The target is odorant-binding protein 17 from Panheteroptera, possibly a single domain of it, and the starting design is a 76-residue minibinder.

Target sequence: MAPTYVFAVVLVLCTALPKINGYKEELKKTIASCQDGREVTDDEIEEFVKPLIPQTQEEKCLMACVFRTFNVISDGTFDKRIALAVSKDLLKSDPEKVKKITAVIDHCGDDIPKKMGNDCDLAFEIMQCYVKWEKEVGMI

Starting design: PPSPQEQMIETLIPATTIKINQIKEIIEMLKEKLEEDDDDEEDKDDRKYLIEHLQIQLKQYEPLLPMLEEELKQLQ

The binder lays two helices against the target. On the first, Lys19 and Gln22 make hydrogen bonds, while Ile26, Met29 and Leu30 pack around the target's Tyr23, Glu26 and Phe70. On the second, Tyr49, Leu50 and His53 gather around target Ile82, beside salt bridges to target Arg81, Lys88 and Asp89. Nothing here has been assayed: all structures and effects on binding are model predictions.

## Design 1: Met29Gly/Leu50Phe

Binder Met29 packs against target Gly22 and Tyr23, and Leu50 against target Ile82. For this variant, predicted affinity falls far below that of the starting design, our first incumbent. No reliable pose emerges. Glycine gives up methionine's packing and phenylalanine adds bulk, but their effects cannot be separated here.

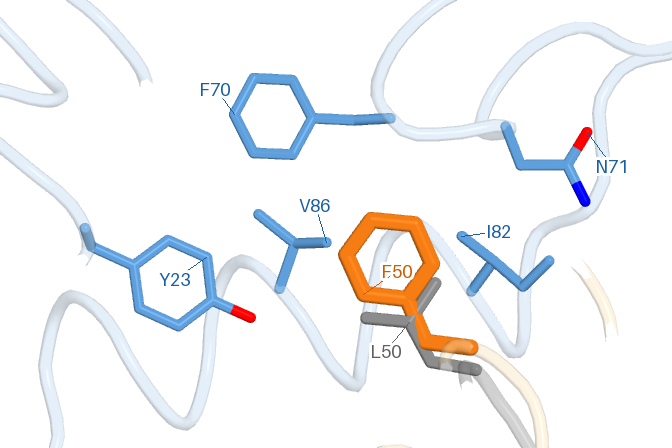
Leu50Phe laid onto the earlier pose near target Phe70, Ile82 and Val86, with the old side chain gray, the new one orange and target residues blue. In every panel, a dashed line is a polar contact in that particular model; the text counts only contacts that most of the models share.

## Design 2: Lys19Phe/Glu52Lys

Binder Lys19 hydrogen-bonds to target Thr69, while Glu52 has no steady contact. With both mutations, the complex is expected to be far less stable. The binder's placement becomes uncertain. Phenylalanine cannot make lysine's hydrogen bond, though the charge reversal at 52 may also contribute.

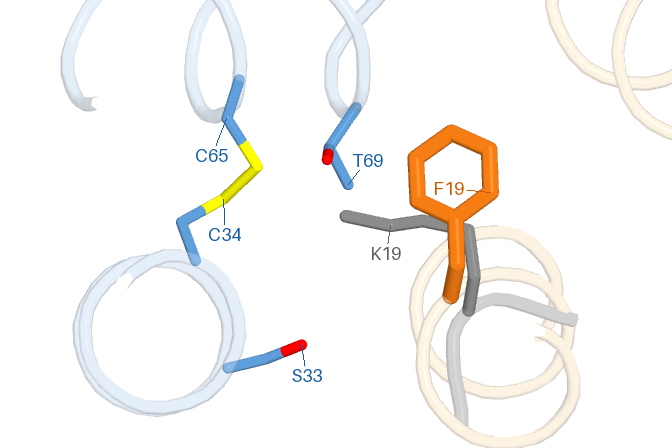
Lys19Phe laid onto the earlier pose near target Ser33 and Thr69.

## Design 3: Gln22Asn/Leu50Phe

Binder Gln22 hydrogen-bonds to target Ser33 and the backbone of Lys29, and Leu50 touches Ile82. The predicted hold on the target tightens, and this design becomes the incumbent.

The shorter Asn22 packs against target Lys29 and Thr30 and hydrogen-bonds to Thr30's side chain and backbone. Phe50 spans target Phe70, Ile82 and Val86, plausibly filling that hydrophobic patch better than leucine. Binder Leu30 loses its packing on target Tyr23. Neither mutation can be credited alone, but Phe50's acceptance here casts suspicion on Gly29 in design 1.

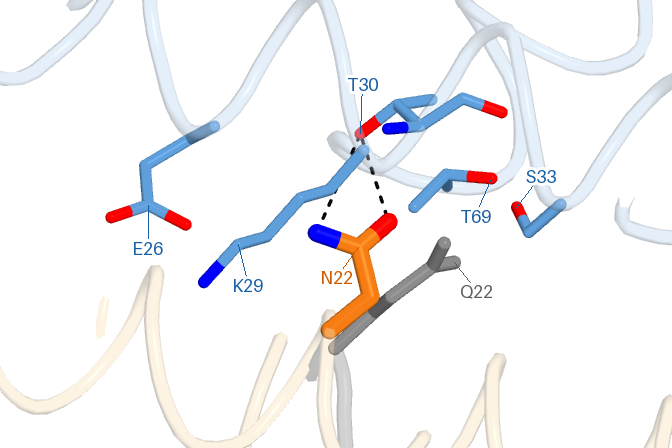
Gln22Asn beside target Lys29, Thr30 and Ser33.

## Design 4: Leu30Arg/Pro63Val

Binder Leu30 now only grazes target Tyr23 and Asp89, and Pro63 makes no lasting contact. Together, these mutations sharply reduce predicted binding. No dependable pose is found. Arginine may fit poorly here, or replacing proline may alter the second helix.

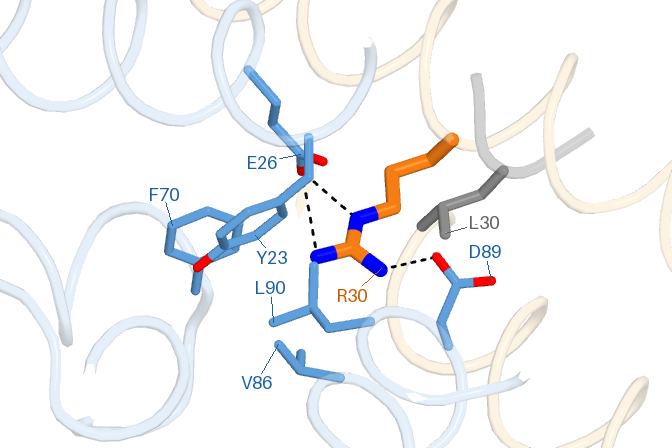
Leu30Arg near target Tyr23, Phe70 and Asp89.

## Design 5: Phe50Tyr

Binder Phe50 rests on target Phe70, Ile82 and Val86. Modelled affinity drops steeply relative to the incumbent, and the pose is no longer trustworthy. The only addition is a hydroxyl, which probably finds neither room nor a hydrogen-bond partner among these nonpolar side chains.

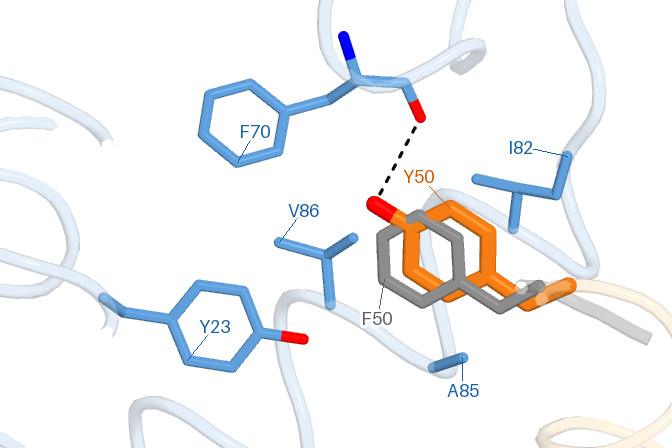
Phe50Tyr among target Phe70, Ile82 and Val86.

## Design 6: Asn22Tyr/Phe50Trp

Binder Asn22 hydrogen-bonds to target Thr30, and Phe50 covers the hydrophobic patch. With both replaced, the computed complex is much less stable and has no clear arrangement. Both side chains grow, so crowding at either site could be responsible.

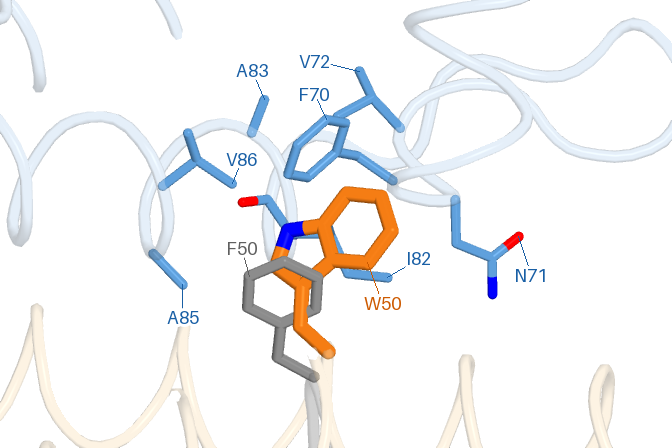
Phe50Trp laid onto the earlier pose near target Phe70, Ile82 and Val86.

## Design 7: Phe50Ile

This mutation replaces the binder ring that contacts target Phe70, Ile82 and Val86. The predicted hold is far looser, with no convincing pose. Hydrophobicity alone seems insufficient. Leucine supported a pose in the starting design, so isoleucine's branching near the backbone may matter as well as its smaller size.

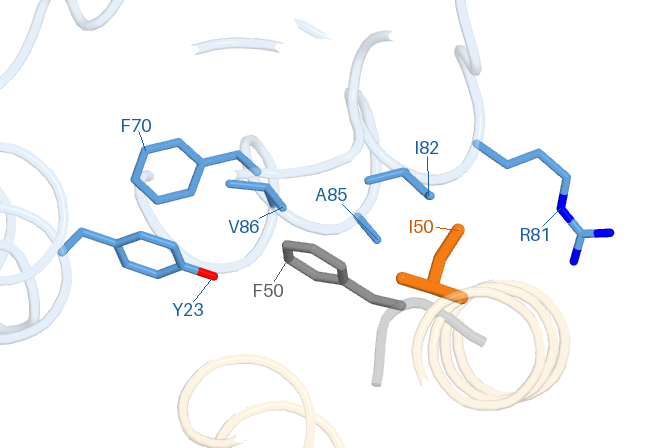
Phe50Ile facing target Phe70, Ile82 and Val86.

## Design 8: Glu25Gly

Binder Glu25 packs against target Lys29 and forms a salt bridge with it, but also lies near the like-charged target Glu26. Glu25Gly greatly boosts predicted binding and joins Asn22 and Phe50 in the new incumbent.

Gly25 only brushes target Glu26. Relief from charge repulsion probably outweighs the lost salt bridge, and removing the side chain may also let the helix settle more comfortably.

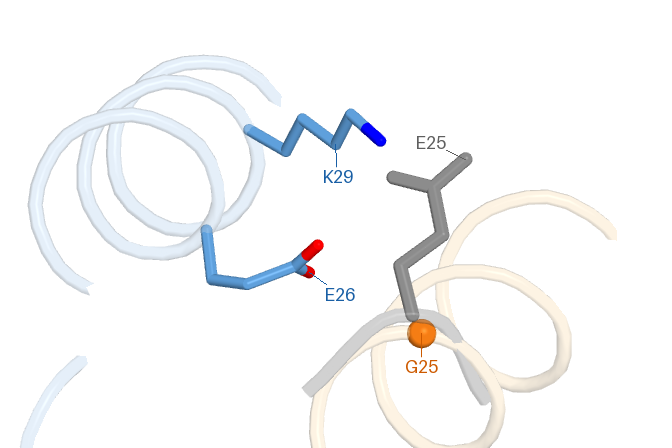
Glu25Gly beside target Glu26 and Lys29.

## Design 9: Leu30Arg

Binder Leu30 still makes only glancing contact with target Tyr23 and Asp89. For this single mutant, predicted affinity falls far below the incumbent's, and no reliable pose remains. Arginine is therefore damaging without Pro63Val. Although it could in principle pair with Asp89, its long, charged side chain may be hard to accommodate beside the target's aromatic residues.

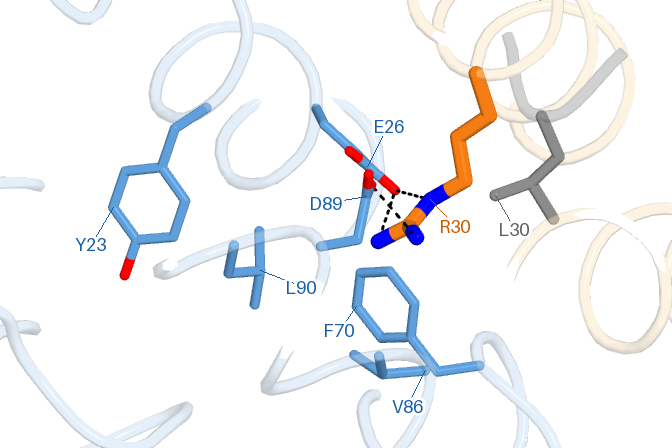
Leu30Arg near target Tyr23, Val86 and Asp89.

## Design 10: Thr11Lys

Binder Thr11 has no steady contact with the target. With lysine there, the complex is expected to be about as stable as before. Lys11 finds no partner either, which likely explains the indifference. The incumbent keeps threonine.

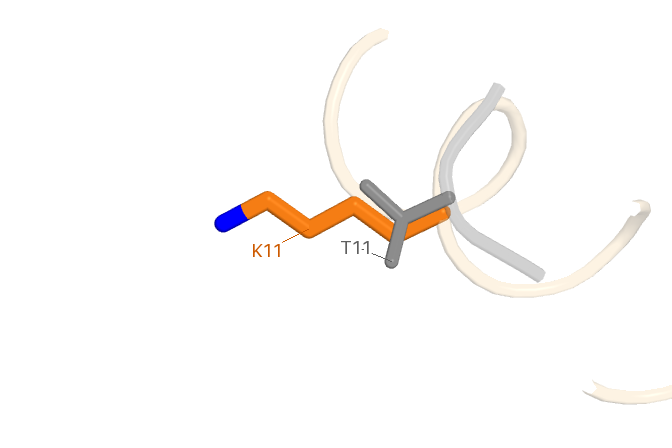
Thr11Lys, with no target residue close enough to draw.

## Design 11: Asn22Phe/Phe50Leu

Binder Asn22 sits against target Lys29 and Thr30, hydrogen-bonding to the latter, and Phe50 lies on the hydrophobic patch. The modelled hold loosens greatly, leaving the pose unresolved. Phenylalanine at 22 cannot keep the hydrogen bond, and leucine at 50 probably covers less of the patch. The starting design tolerated Leu50, which makes Phe22 the stronger suspect.

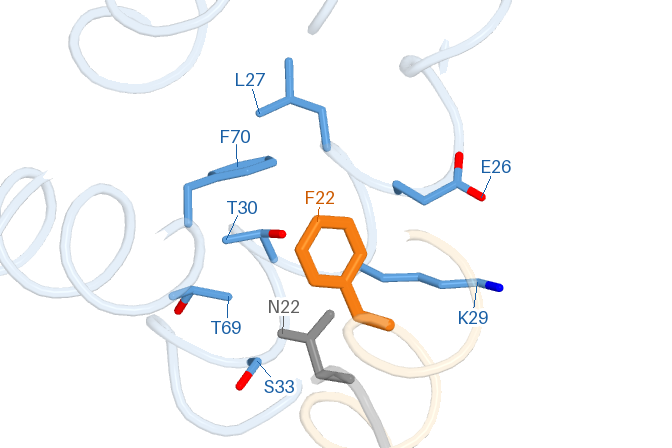
Asn22Phe near target Lys29, Thr30 and Thr69.

## Design 12: Thr11Lys/Leu30Arg

Binder Thr11 is clear of the target, while Leu30 skims target Tyr23 and Asp89. The pair strongly reduces predicted binding and yields no credible pose. Given designs 9 and 10, Arg30 is the likely cause, and Lys11 does not compensate.

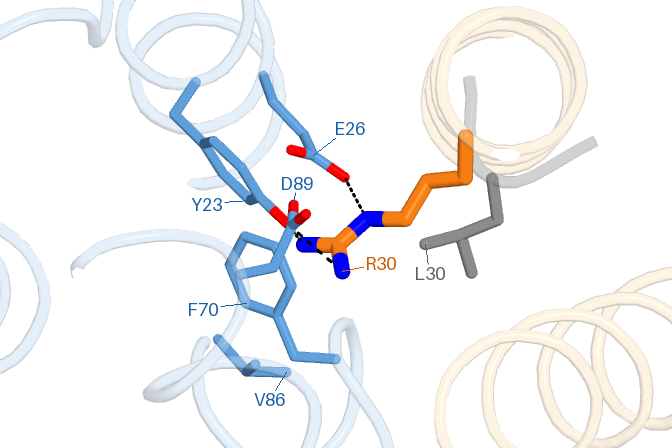
Leu30Arg near target Tyr23, Glu26 and Asp89.

## Design 13: Asp46Trp/Tyr49Leu

Binder Asp46 forms a salt bridge with target Arg81. Tyr49 hydrogen-bonds to target Asp79 and packs against it, Arg81 and Ile82. Computed affinity falls far below the incumbent's, and the binder cannot be placed with confidence. Neither new side chain can reproduce those polar interactions, though which loss matters more is unknown.

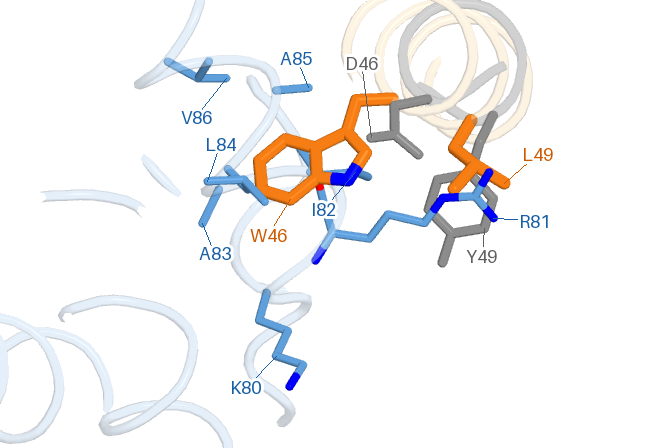
Asp46Trp/Tyr49Leu laid onto the earlier pose near target Arg81, Ile82 and Ala85.

## Design 14: Ile18Phe

Binder Ile18 packs against target Ser33. With phenylalanine, the predicted stability of the complex is essentially unchanged. Phe18 also reaches target Ala32, and the backbone of binder Asp45 gains a hydrogen bond to target Arg81. These additions apparently count for little, and the incumbent retains isoleucine.

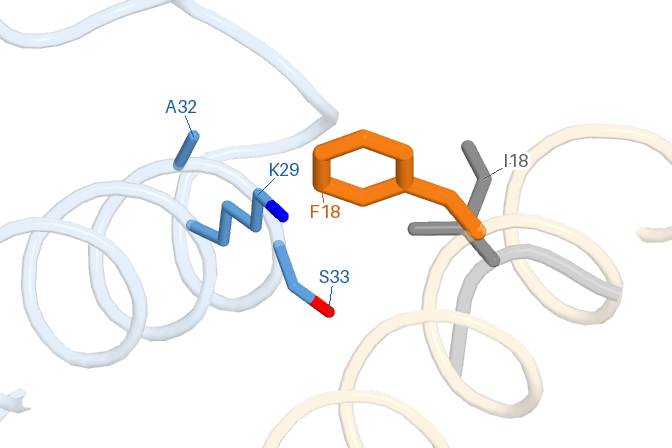
Ile18Phe beside target Lys29, Ala32 and Ser33.

## Design 15: Ile18Phe/Gly25Glu

Binder Ile18 touches target Ser33, and Gly25 is just within reach of target Glu26. The predicted hold is looser than the incumbent's.

Phe18 packs against target Lys29, Ala32 and Ser33, and Glu25 regains its salt bridge to Lys29. Binder Asp45 again bonds to target Arg81, but binder Met29 loses contact with target Gly22. Since Ile18Phe alone is neutral, glutamate is the likely liability, perhaps because it disturbs nearby packing or returns negative charge to the neighborhood of Glu26.

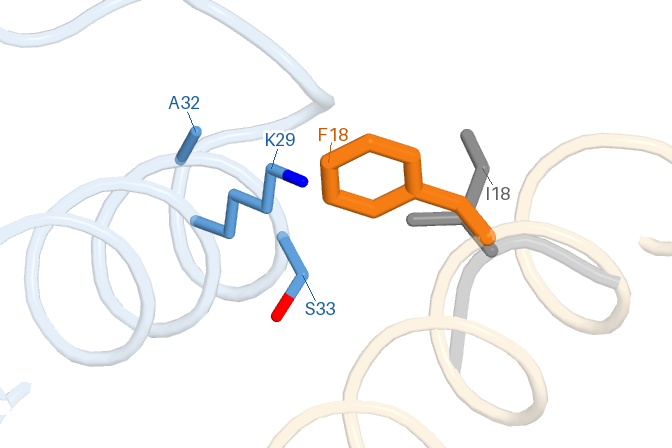
Ile18Phe near target Lys29, Ala32 and Ser33 in the double mutant.

## Design 16: Glu32Asn/Asp46Lys

Binder Glu32 has no persistent contact, while Asp46 pairs with target Arg81. These mutations markedly reduce predicted binding, and no dependable pose results. Lys46 would replace attraction to Arg81 with repulsion, a plausible cause, although Asn32 is not tested separately.

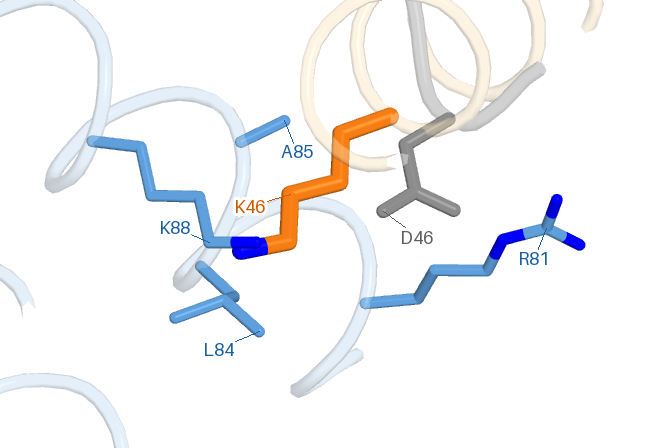
Asp46Lys laid onto the earlier pose near target Arg81 and Lys88.

## What the target wants

The best design overall is design 8, carrying Gln22Asn/Glu25Gly/Leu50Phe. It has a confidently modelled interface and is predicted to bind far better than the start.

Final design: PPSPQEQMIETLIPATTIKINNIKGIIEMLKEKLEEDDDDEEDKDDRKYFIEHLQIQLKQYEPLLPMLEEELKQLQ

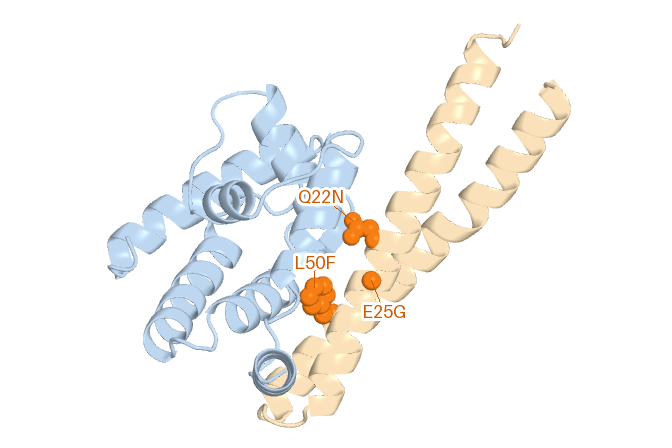
The final complex, with the target pale blue, the binder pale orange and the side chains that differ from the start as orange spheres.

The predictions favor phenylalanine at binder position 50, against target Phe70, Ile82 and Val86, paired with a small polar asparagine at 22 that bonds to target Thr30. At 25, beside target Glu26, they prefer glycine to glutamate despite the salt bridge on offer.

Around these, the favored design keeps binder Ile26, Met29 and Leu54 for nonpolar packing, and Lys19 and Tyr49 for hydrogen bonds to target Thr69 and Asp79. Binder Asp43, Asp46 and Arg47 complement target Lys88, Arg81 and Asp89, respectively. These roles rest on modelled contacts or combined mutations. The substitutions at 11 and 18 make little difference.

The predictions argue most clearly against arginine at 30 and tyrosine or isoleucine at 50. Aromatic residues at 19 or 22, tryptophan at 50, glycine at 29, leucine at 49 and loss of the acid at 46 also look unfavorable, though each appears only alongside another mutation.